Side-chain replacements in a minibinder for a DUF1874 protein

The starting design was a 63-residue minibinder, two helices with a strand between them, modelled against a DUF1874 domain-containing protein from the TACK group.

Target: MGRVYLLSSMIVPISFEYESIIVVVKQISVEEARRILERGFISAVGHEPTARFLSRILDLEVKPNRETIYLHEGDVAIAIQFGERIQRVELREEEVERYFKEGKARFLKITVDRPIIQGDKEYESGC

Starting design: SEEIEERIRRLEERIEELKEGFGGEAAYAIILMARPKNPERKAKILEELVKRLEEILEEVRAQ

Modelled complex:
């Protein structure tokens, strides 16, 4: 099983070791995001105020982490997407709920799926 | 060969059809693929992509 990450953006580095990959992005609820993340995750949120904001809306401890991560096959990333620019990440819980109700904030589940086996000549047609 | 090129064309069309299916699930798929020079290898890669996309779409729809 792959790792689970929490991101503050949709810009996700993906490993170039694969000959081909499928990336699936699906909108999910806050509840689904929390359910996925509560089993354990790696934070890739580098800005401390953003990490505090995400901690509040997910009801989980989100620590700042400035490491660059690369997604591999089997990994899952949860990212928050805002529908408009938000100049502050200090929103209160009731404001966050309003944002989700109005479609101004949403969570996305990003999965990186099975590569084609590289260099496997024995699977080519023998014709 | 024209047979392999026709097979590649059908596979690419199928992939686009599958990608459209994700839209009904509030989702989308992005495919990143190396560009093999060998048409037989290209067809093999495309076949595996189709199989995997079909499986993923079924999983997404079952949720």
């Amino acid at each position: 099983m792959g790792r689970v990450y929490l991101l503050s953006s949709m810009i996700v580095p993906i490993s170039f070791e694969y000959e081909s990959i499928i990336v699936v992005v699906k909108q999910i609820s806050v509840e689904e995001a929390r359910r996925i993340l509560e089993r354990g995750f790696i934070s890739a949120v580098g800005h401390e105020p953003t990490a505090r904001f995400l901690s509040r809306i997910l009801d989980l401890e989100v620590k700042p982490n400035r490491e660059t991560i690369y997604l591999h096959e089997g990994d899952v990333a949860i990212a928050i997407q805002f529908g408009e620019r938000i100049q502050r990440v200090e929103l209160r819980e009731e404001e966050v709920e309003r944002y989700f109700k109005e479609g101004k904030a949403r969570f996305l589940k990003i999965t990186v799926d099975r590569p084609i086996i590289q260099g496997d000549k024995e699977y080519e047609s023998g014709c | 060969s024209e047979e392999i090129e026709e097979r590649i064309r059908r596979l690419e069309e199928r992939i686009e059809e599958l990608k459209e299916g994700f839209g009904g699930e509030a989702a989308y798929a992005i495919i990143l693929m190396a560009r093999p020079k060998n048409p037989e290898r290209k067809a093999k890669i495309l076949e595996e992509l189709v199989k995997r996309l079909e499986e993923i779409l079924e999983e997404v729809r079952a949720q």

The binder's strand lay alongside a target strand, with backbone hydrogen bonds from binder Ala26, Tyr28, Ile30, Leu32 and Ala34 to target Gln27, Val25, Val23, Ile21 and Glu19, respectively. Its second helix covered target Ile22 with Leu49, Arg52, Leu53 and Ile56, while its Arg41 and Arg52 formed salt bridges to target Glu19 and Asp113. All structures and effects on binding described here were computed, not measured.

Each candidate was made from, and compared with, the best design so far, called the template. Replacements always refer to the binder.

The first candidate combined Tyr28Leu, Ile31Glu and Lys44Arg and gave a large predicted loss. Binder Tyr28 had rested against target Val25, while the other two positions had only grazed the target. No reliable bound structure emerged, so the responsible replacement could not be identified.

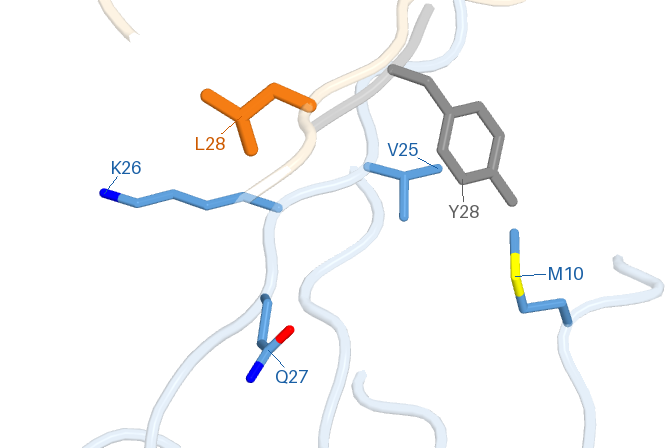
Tyr28Leu near target Val25, Lys26 and Gln27, with the old side chain in gray, the new in orange and target residues in blue. Here and below, any dashes link polar atoms that lie close in one sampled model; the text goes by what most predictions agree on, which may be fewer bonds.

Glu48Gly, in the second helix, was predicted to be helpful and became the template. The glutamate had brushed target Ile116, and the glycine lay lightly against both Pro115 and Ile116. Binder Arg41 gained a salt bridge to target Asp120, and binder Ile56 reached target Val24. Removing a charged side chain may have let this largely nonpolar target loop settle closer.

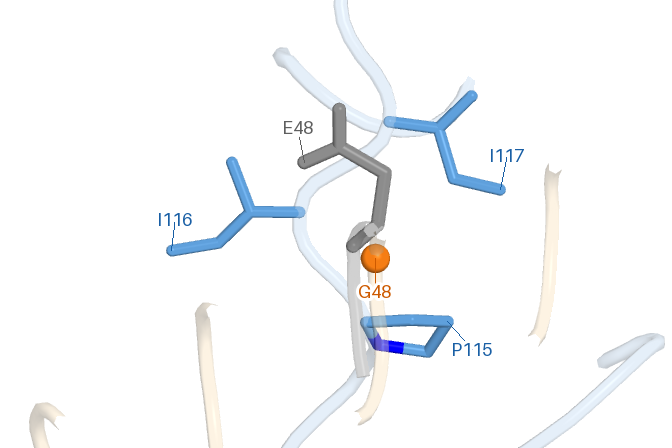
Glu48Gly beside target Pro115, Ile116 and Ile117.

Leu32Phe, Asn38Ser and Lys44Ser together produced a large predicted loss. Binder position 32 lost its backbone bonds and its packing on target Ile21, lying against Ser20 instead. The strand had slipped by one residue, so that binder Ala27 and Ala29 now paired with target Val25 and Val23. Neither serine made a substantial contact, and which replacement caused the slip was unclear.

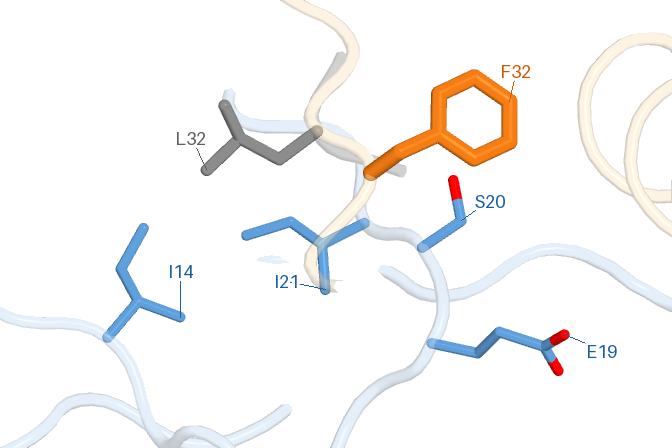
Leu32Phe with target Ile14, Glu19, Ser20 and Ile21.

Ile30Met alone was predicted to be very harmful. The isoleucine had bonded to target Val23 through its backbone, and with methionine the binder could not be placed with confidence. A long, flexible side chain may have supported the strand less well, though the contacts did not establish this.

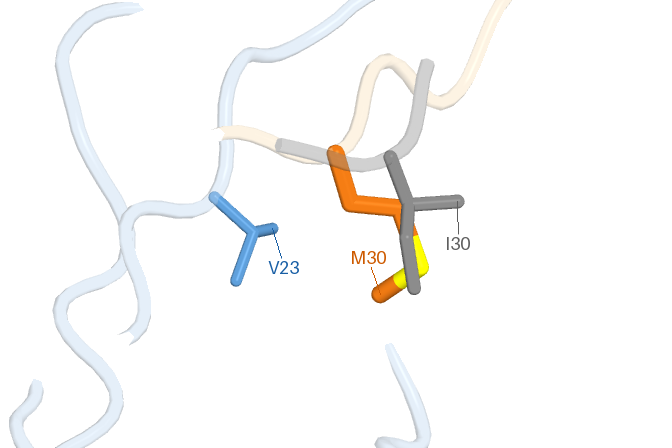
Ile30Met opposite target Val23.

A large predicted loss followed Leu32Phe, Ala34Asn and Ile45Lys. No dependable complex was obtained. Binder Leu32 had packed against target Ile21, binder Ala34 against target Glu19, and binder Ile45 against target Glu19 and Ile117. The candidate thus disturbed three supports at one end of the interface, and their effects could not be separated.

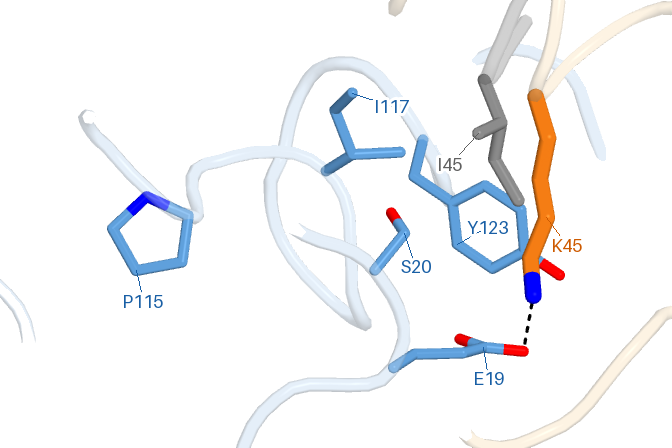
Ile45Lys among target Glu19, Ser20, Pro115, Ile117 and Tyr123.

The combination of Ala26Ser, Ile30Ser and Met33Tyr was predicted to be harmless, and the template was retained. The serines kept the backbone bonds to target Gln27 and Val23, and the tyrosine took over the contact with target Ser20. Binder Ala34 stopped packing on target Glu19. Position 30 apparently did not require a branched, nonpolar side chain, at least in this company.

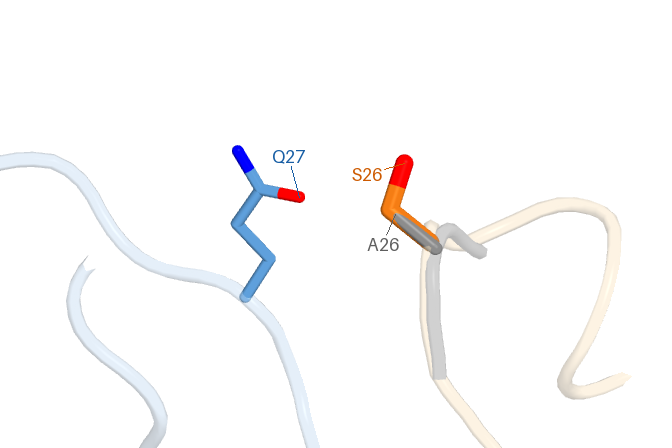
Ala26Ser next to target Gln27.

Tyr28Phe, Leu49Tyr and Arg52His were jointly predicted to be very harmful. The binding arrangement became uncertain. Binder Leu49 and Arg52 had both covered target Ile22 and Pro115, and the arginine had also paired with target Asp113. Histidine is shorter and usually uncharged, so losing that salt bridge was a plausible, though untested, cause.

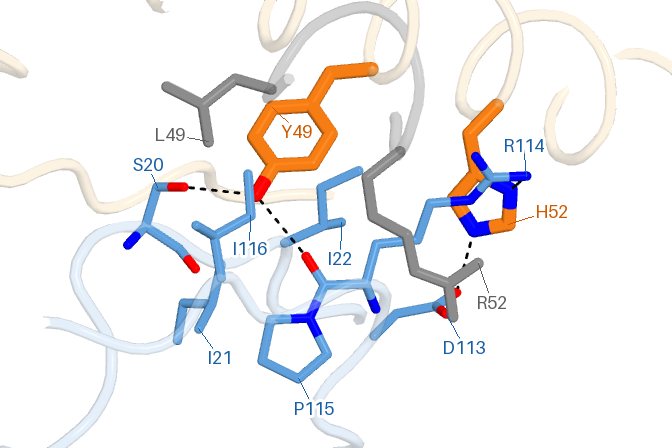
Leu49Tyr and Arg52His facing target Ile22, Asp113, Pro115 and Ile116.

With Ala27Val, Arg41Glu and Gln63Ala came a large predicted loss. There was no trustworthy structure to inspect. Binder Ala27 had leaned on target Lys26, which binder Gln63 only skimmed. Binder Arg41 had bridged target Glu19 and Asp120, so a glutamate there would be expected to turn attraction into repulsion, although the other replacements may have contributed.

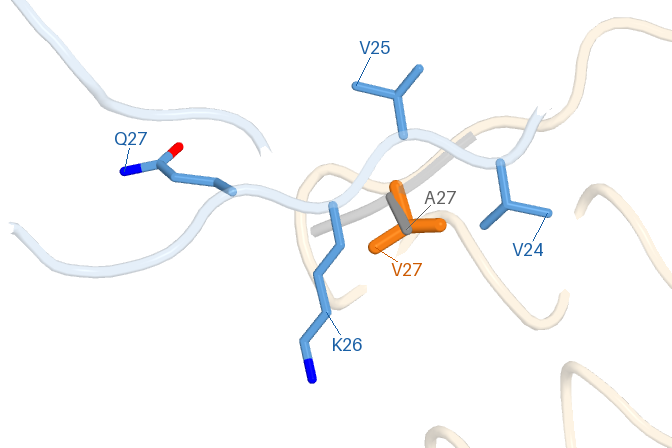
Ala27Val beside target Val24, Val25, Lys26 and Gln27.

Tyr28Asp, Leu32His and Glu55Gln brought neither a predicted gain nor a loss, leaving the template unchanged. The aspartate kept the backbone bond to target Val25, but traded packing there for contact with Lys26 and a hydrogen bond to the Gln27 backbone. The histidine gave up the leucine's backbone bonds and most of its contact with target Ile21, and the glutamine just reached target Ile116. Binder Arg41 added a salt bridge to target Glu122, while binder Ile56 left target Ile22. The new polar contacts may have offset what was lost.

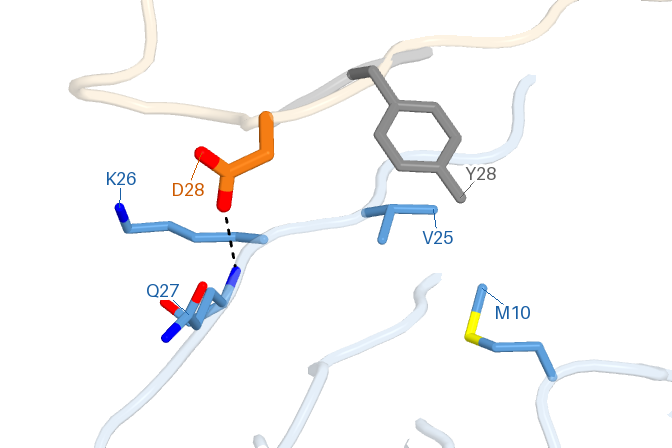
Tyr28Asp near target Met10, Val25, Lys26 and Gln27.

Phe22Ile, Tyr28Trp and Val60Pro amounted to a large predicted loss. The original side chains had packed on target Val24, Val25 and Lys26, respectively, and the candidate found no convincing placement. Proline lacks the amide hydrogen needed within a helix and may have distorted the end of the second one, but its effect was not isolated.

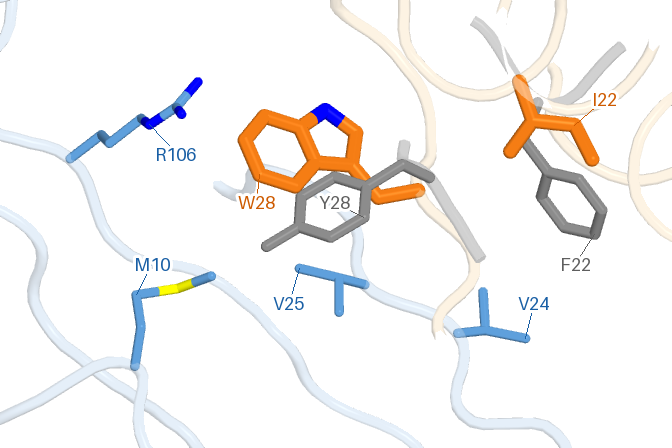
Tyr28Trp and Phe22Ile with target Met10, Val24, Val25 and Arg106.

The single replacement Ile30Pro was predicted to be very harmful. The backbone bond to target Val23 disappeared, and the proline only grazed target Ile21 and Ile22. The strand shifted, pairing binder Ala27 with target Val25 and breaking the bond from binder Ala26 to target Gln27. Proline's inability to donate a backbone hydrogen bond probably explained this, although the earlier methionine result showed that an intact backbone was not sufficient.

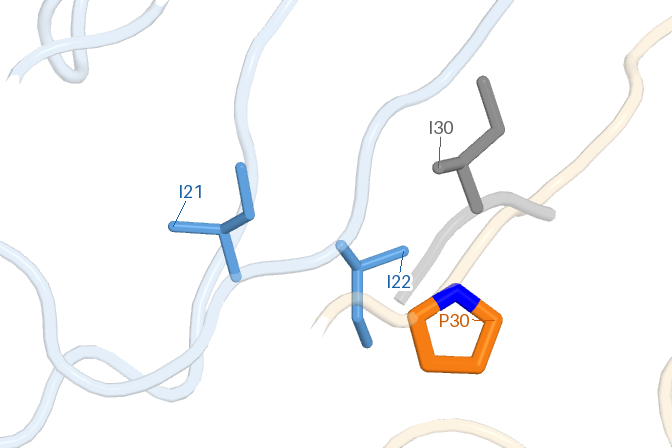
Ile30Pro near target Ile21 and Ile22, with the old binder laid onto the new pose.

Leu49Phe was predicted to be harmless and was not carried forward. The ring kept the leucine's contacts with target Ile22 and Pro115 and extended to Ser20, suggesting room for a larger nonpolar group. The strand also rearranged: binder Ala29 bonded to target Val25, while binder Phe22 and Ala26 lost their contacts with target Val24 and Gln27. Altered pairing was therefore not always costly in the predictions.

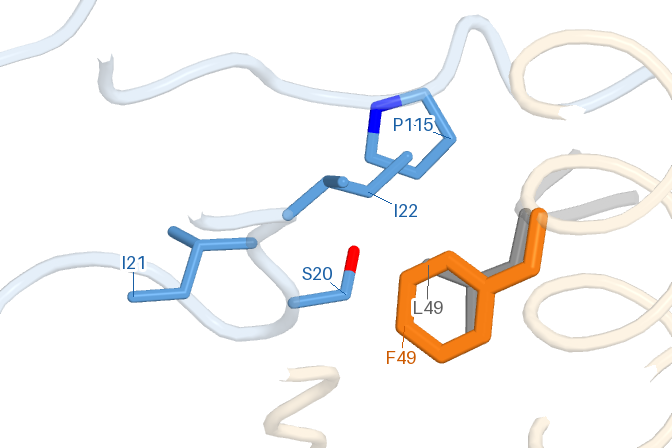
Leu49Phe against target Ser20, Ile21, Ile22 and Pro115.

For Leu32Phe, Gly48Asp and Gln63Arg, the result was a large predicted loss. No bound arrangement could be trusted. The aspartate put an acid back beside target Pro115 and Ile116, where removing one had helped, and the arginine brought positive charge near target Lys26. Either might have contributed, as might the phenylalanine.

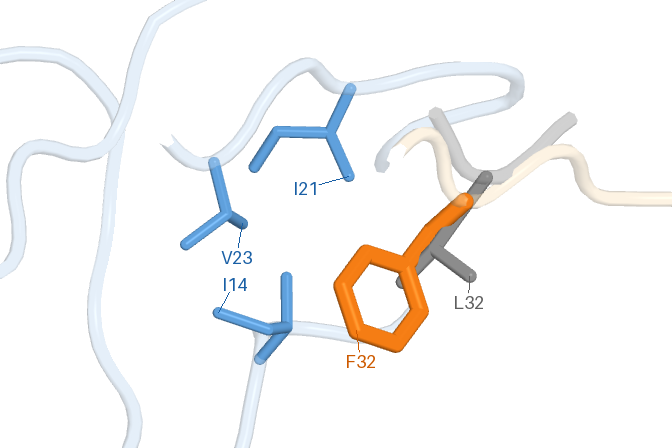
Leu32Phe near target Ile14, Ile21 and Val23.

Ile31Val made no appreciable predicted difference, so the template stayed. The isoleucine had made only glancing contact with target Ile21 and Ile22, and the valine retained that with Ile21. Both residues suit a strand, and the missing carbon seemed to contribute little.

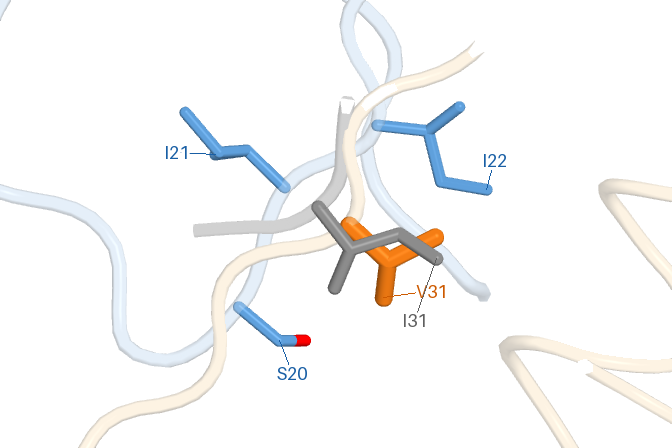
Ile31Val beside target Ser20, Ile21 and Ile22.

Glu25Met, Leu32Thr and Leu53Met were predicted to be very harmful as a set. The binder's position was left unresolved. Its Glu25 had made a backbone hydrogen bond to target Lys26, and its two leucines had covered target Ile21 and Ile22. Poorer nonpolar packing was possible, but histidine had been tolerated at position 32, so the threonine could not simply be blamed.

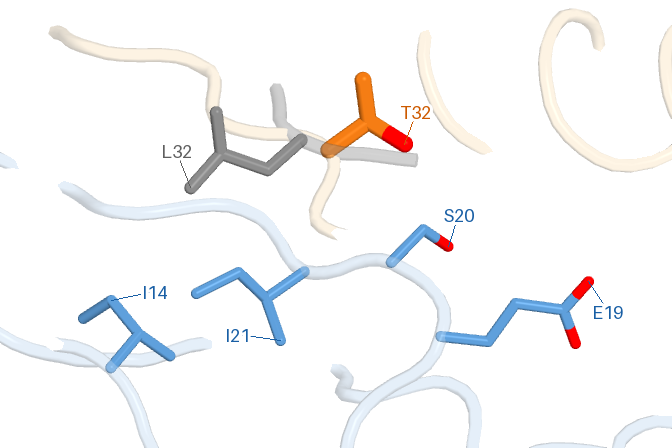
Leu32Thr with target Ile14, Glu19, Ser20 and Ile21.

Lys19Gln, Leu32Phe and Arg35Pro gave a predicted gain and became the template. The phenylalanine preserved the backbone bonds to target Ser20 and Ile21 and spread its packing from Ile21 onto Val23. Binder Arg41 gained a salt bridge to target Glu122, and binder Glu55 packed on target Ile116. Positions 19 and 35 had no stable target contact before or after, though proline may have stiffened the loop following the strand. Since Leu32Phe had also appeared in three large predicted losses, its value could not be separated from that of its companions.

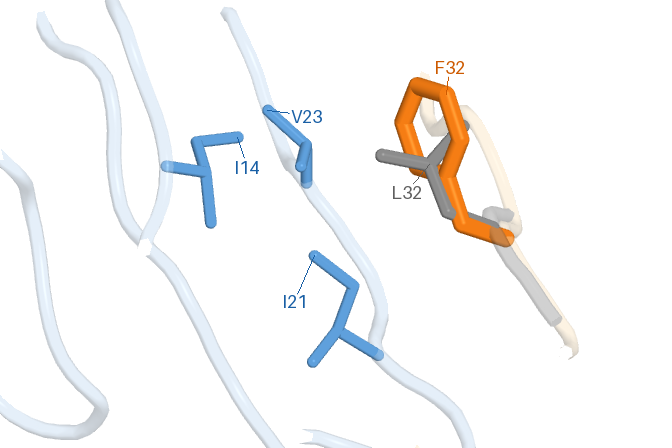
Leu32Phe alongside target Ile14, Ile21 and Val23.

This candidate was the best overall. Carrying Lys19Gln, Leu32Phe, Arg35Pro and Glu48Gly, it showed a large predicted gain over the start and a confidently modelled interface, in which binder Gly48 made a backbone hydrogen bond to target Ile116.

Final design: SEEIEERIRRLEERIEELQEGFGGEAAYAIIFMAPPKNPERKAKILEGLVKRLEEILEEVRAQ

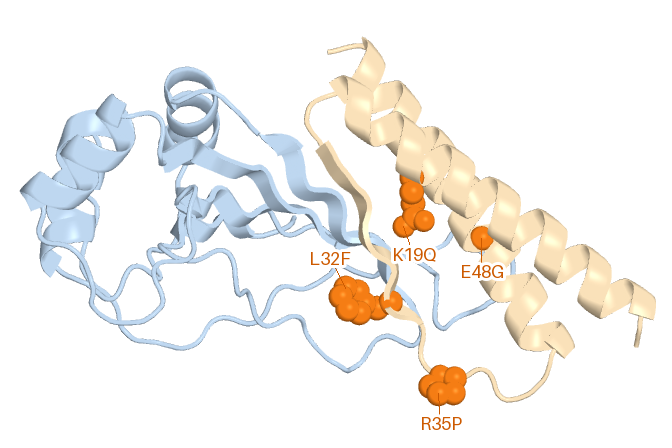
The final complex, with the target in pale blue, the binder in pale orange and side chains that differ from the start as orange spheres.

The predictions favored a binder strand pairing with target residues 19 to 27 through binder positions 26, 28, 30, 32 and 34. Position 30 accepted isoleucine or, in combination, serine, but proline and methionine were strongly disfavored. Phenylalanine at 32 covered target Ile21 and Val23 in the best design, although only with suitable accompanying changes.

On the second helix, they favored nonpolar side chains at binder positions 49, 53 and 56 over target Ile22, and glycine rather than an acid at 48, beside target Pro115 and Ile116. The best design also kept binder Phe22 on target Val24, binder Arg52 against target Asp113, and binder Arg41 among target Glu19, Asp120 and Glu122. Removing either arginine looked unwise, though that evidence came only from combined replacements.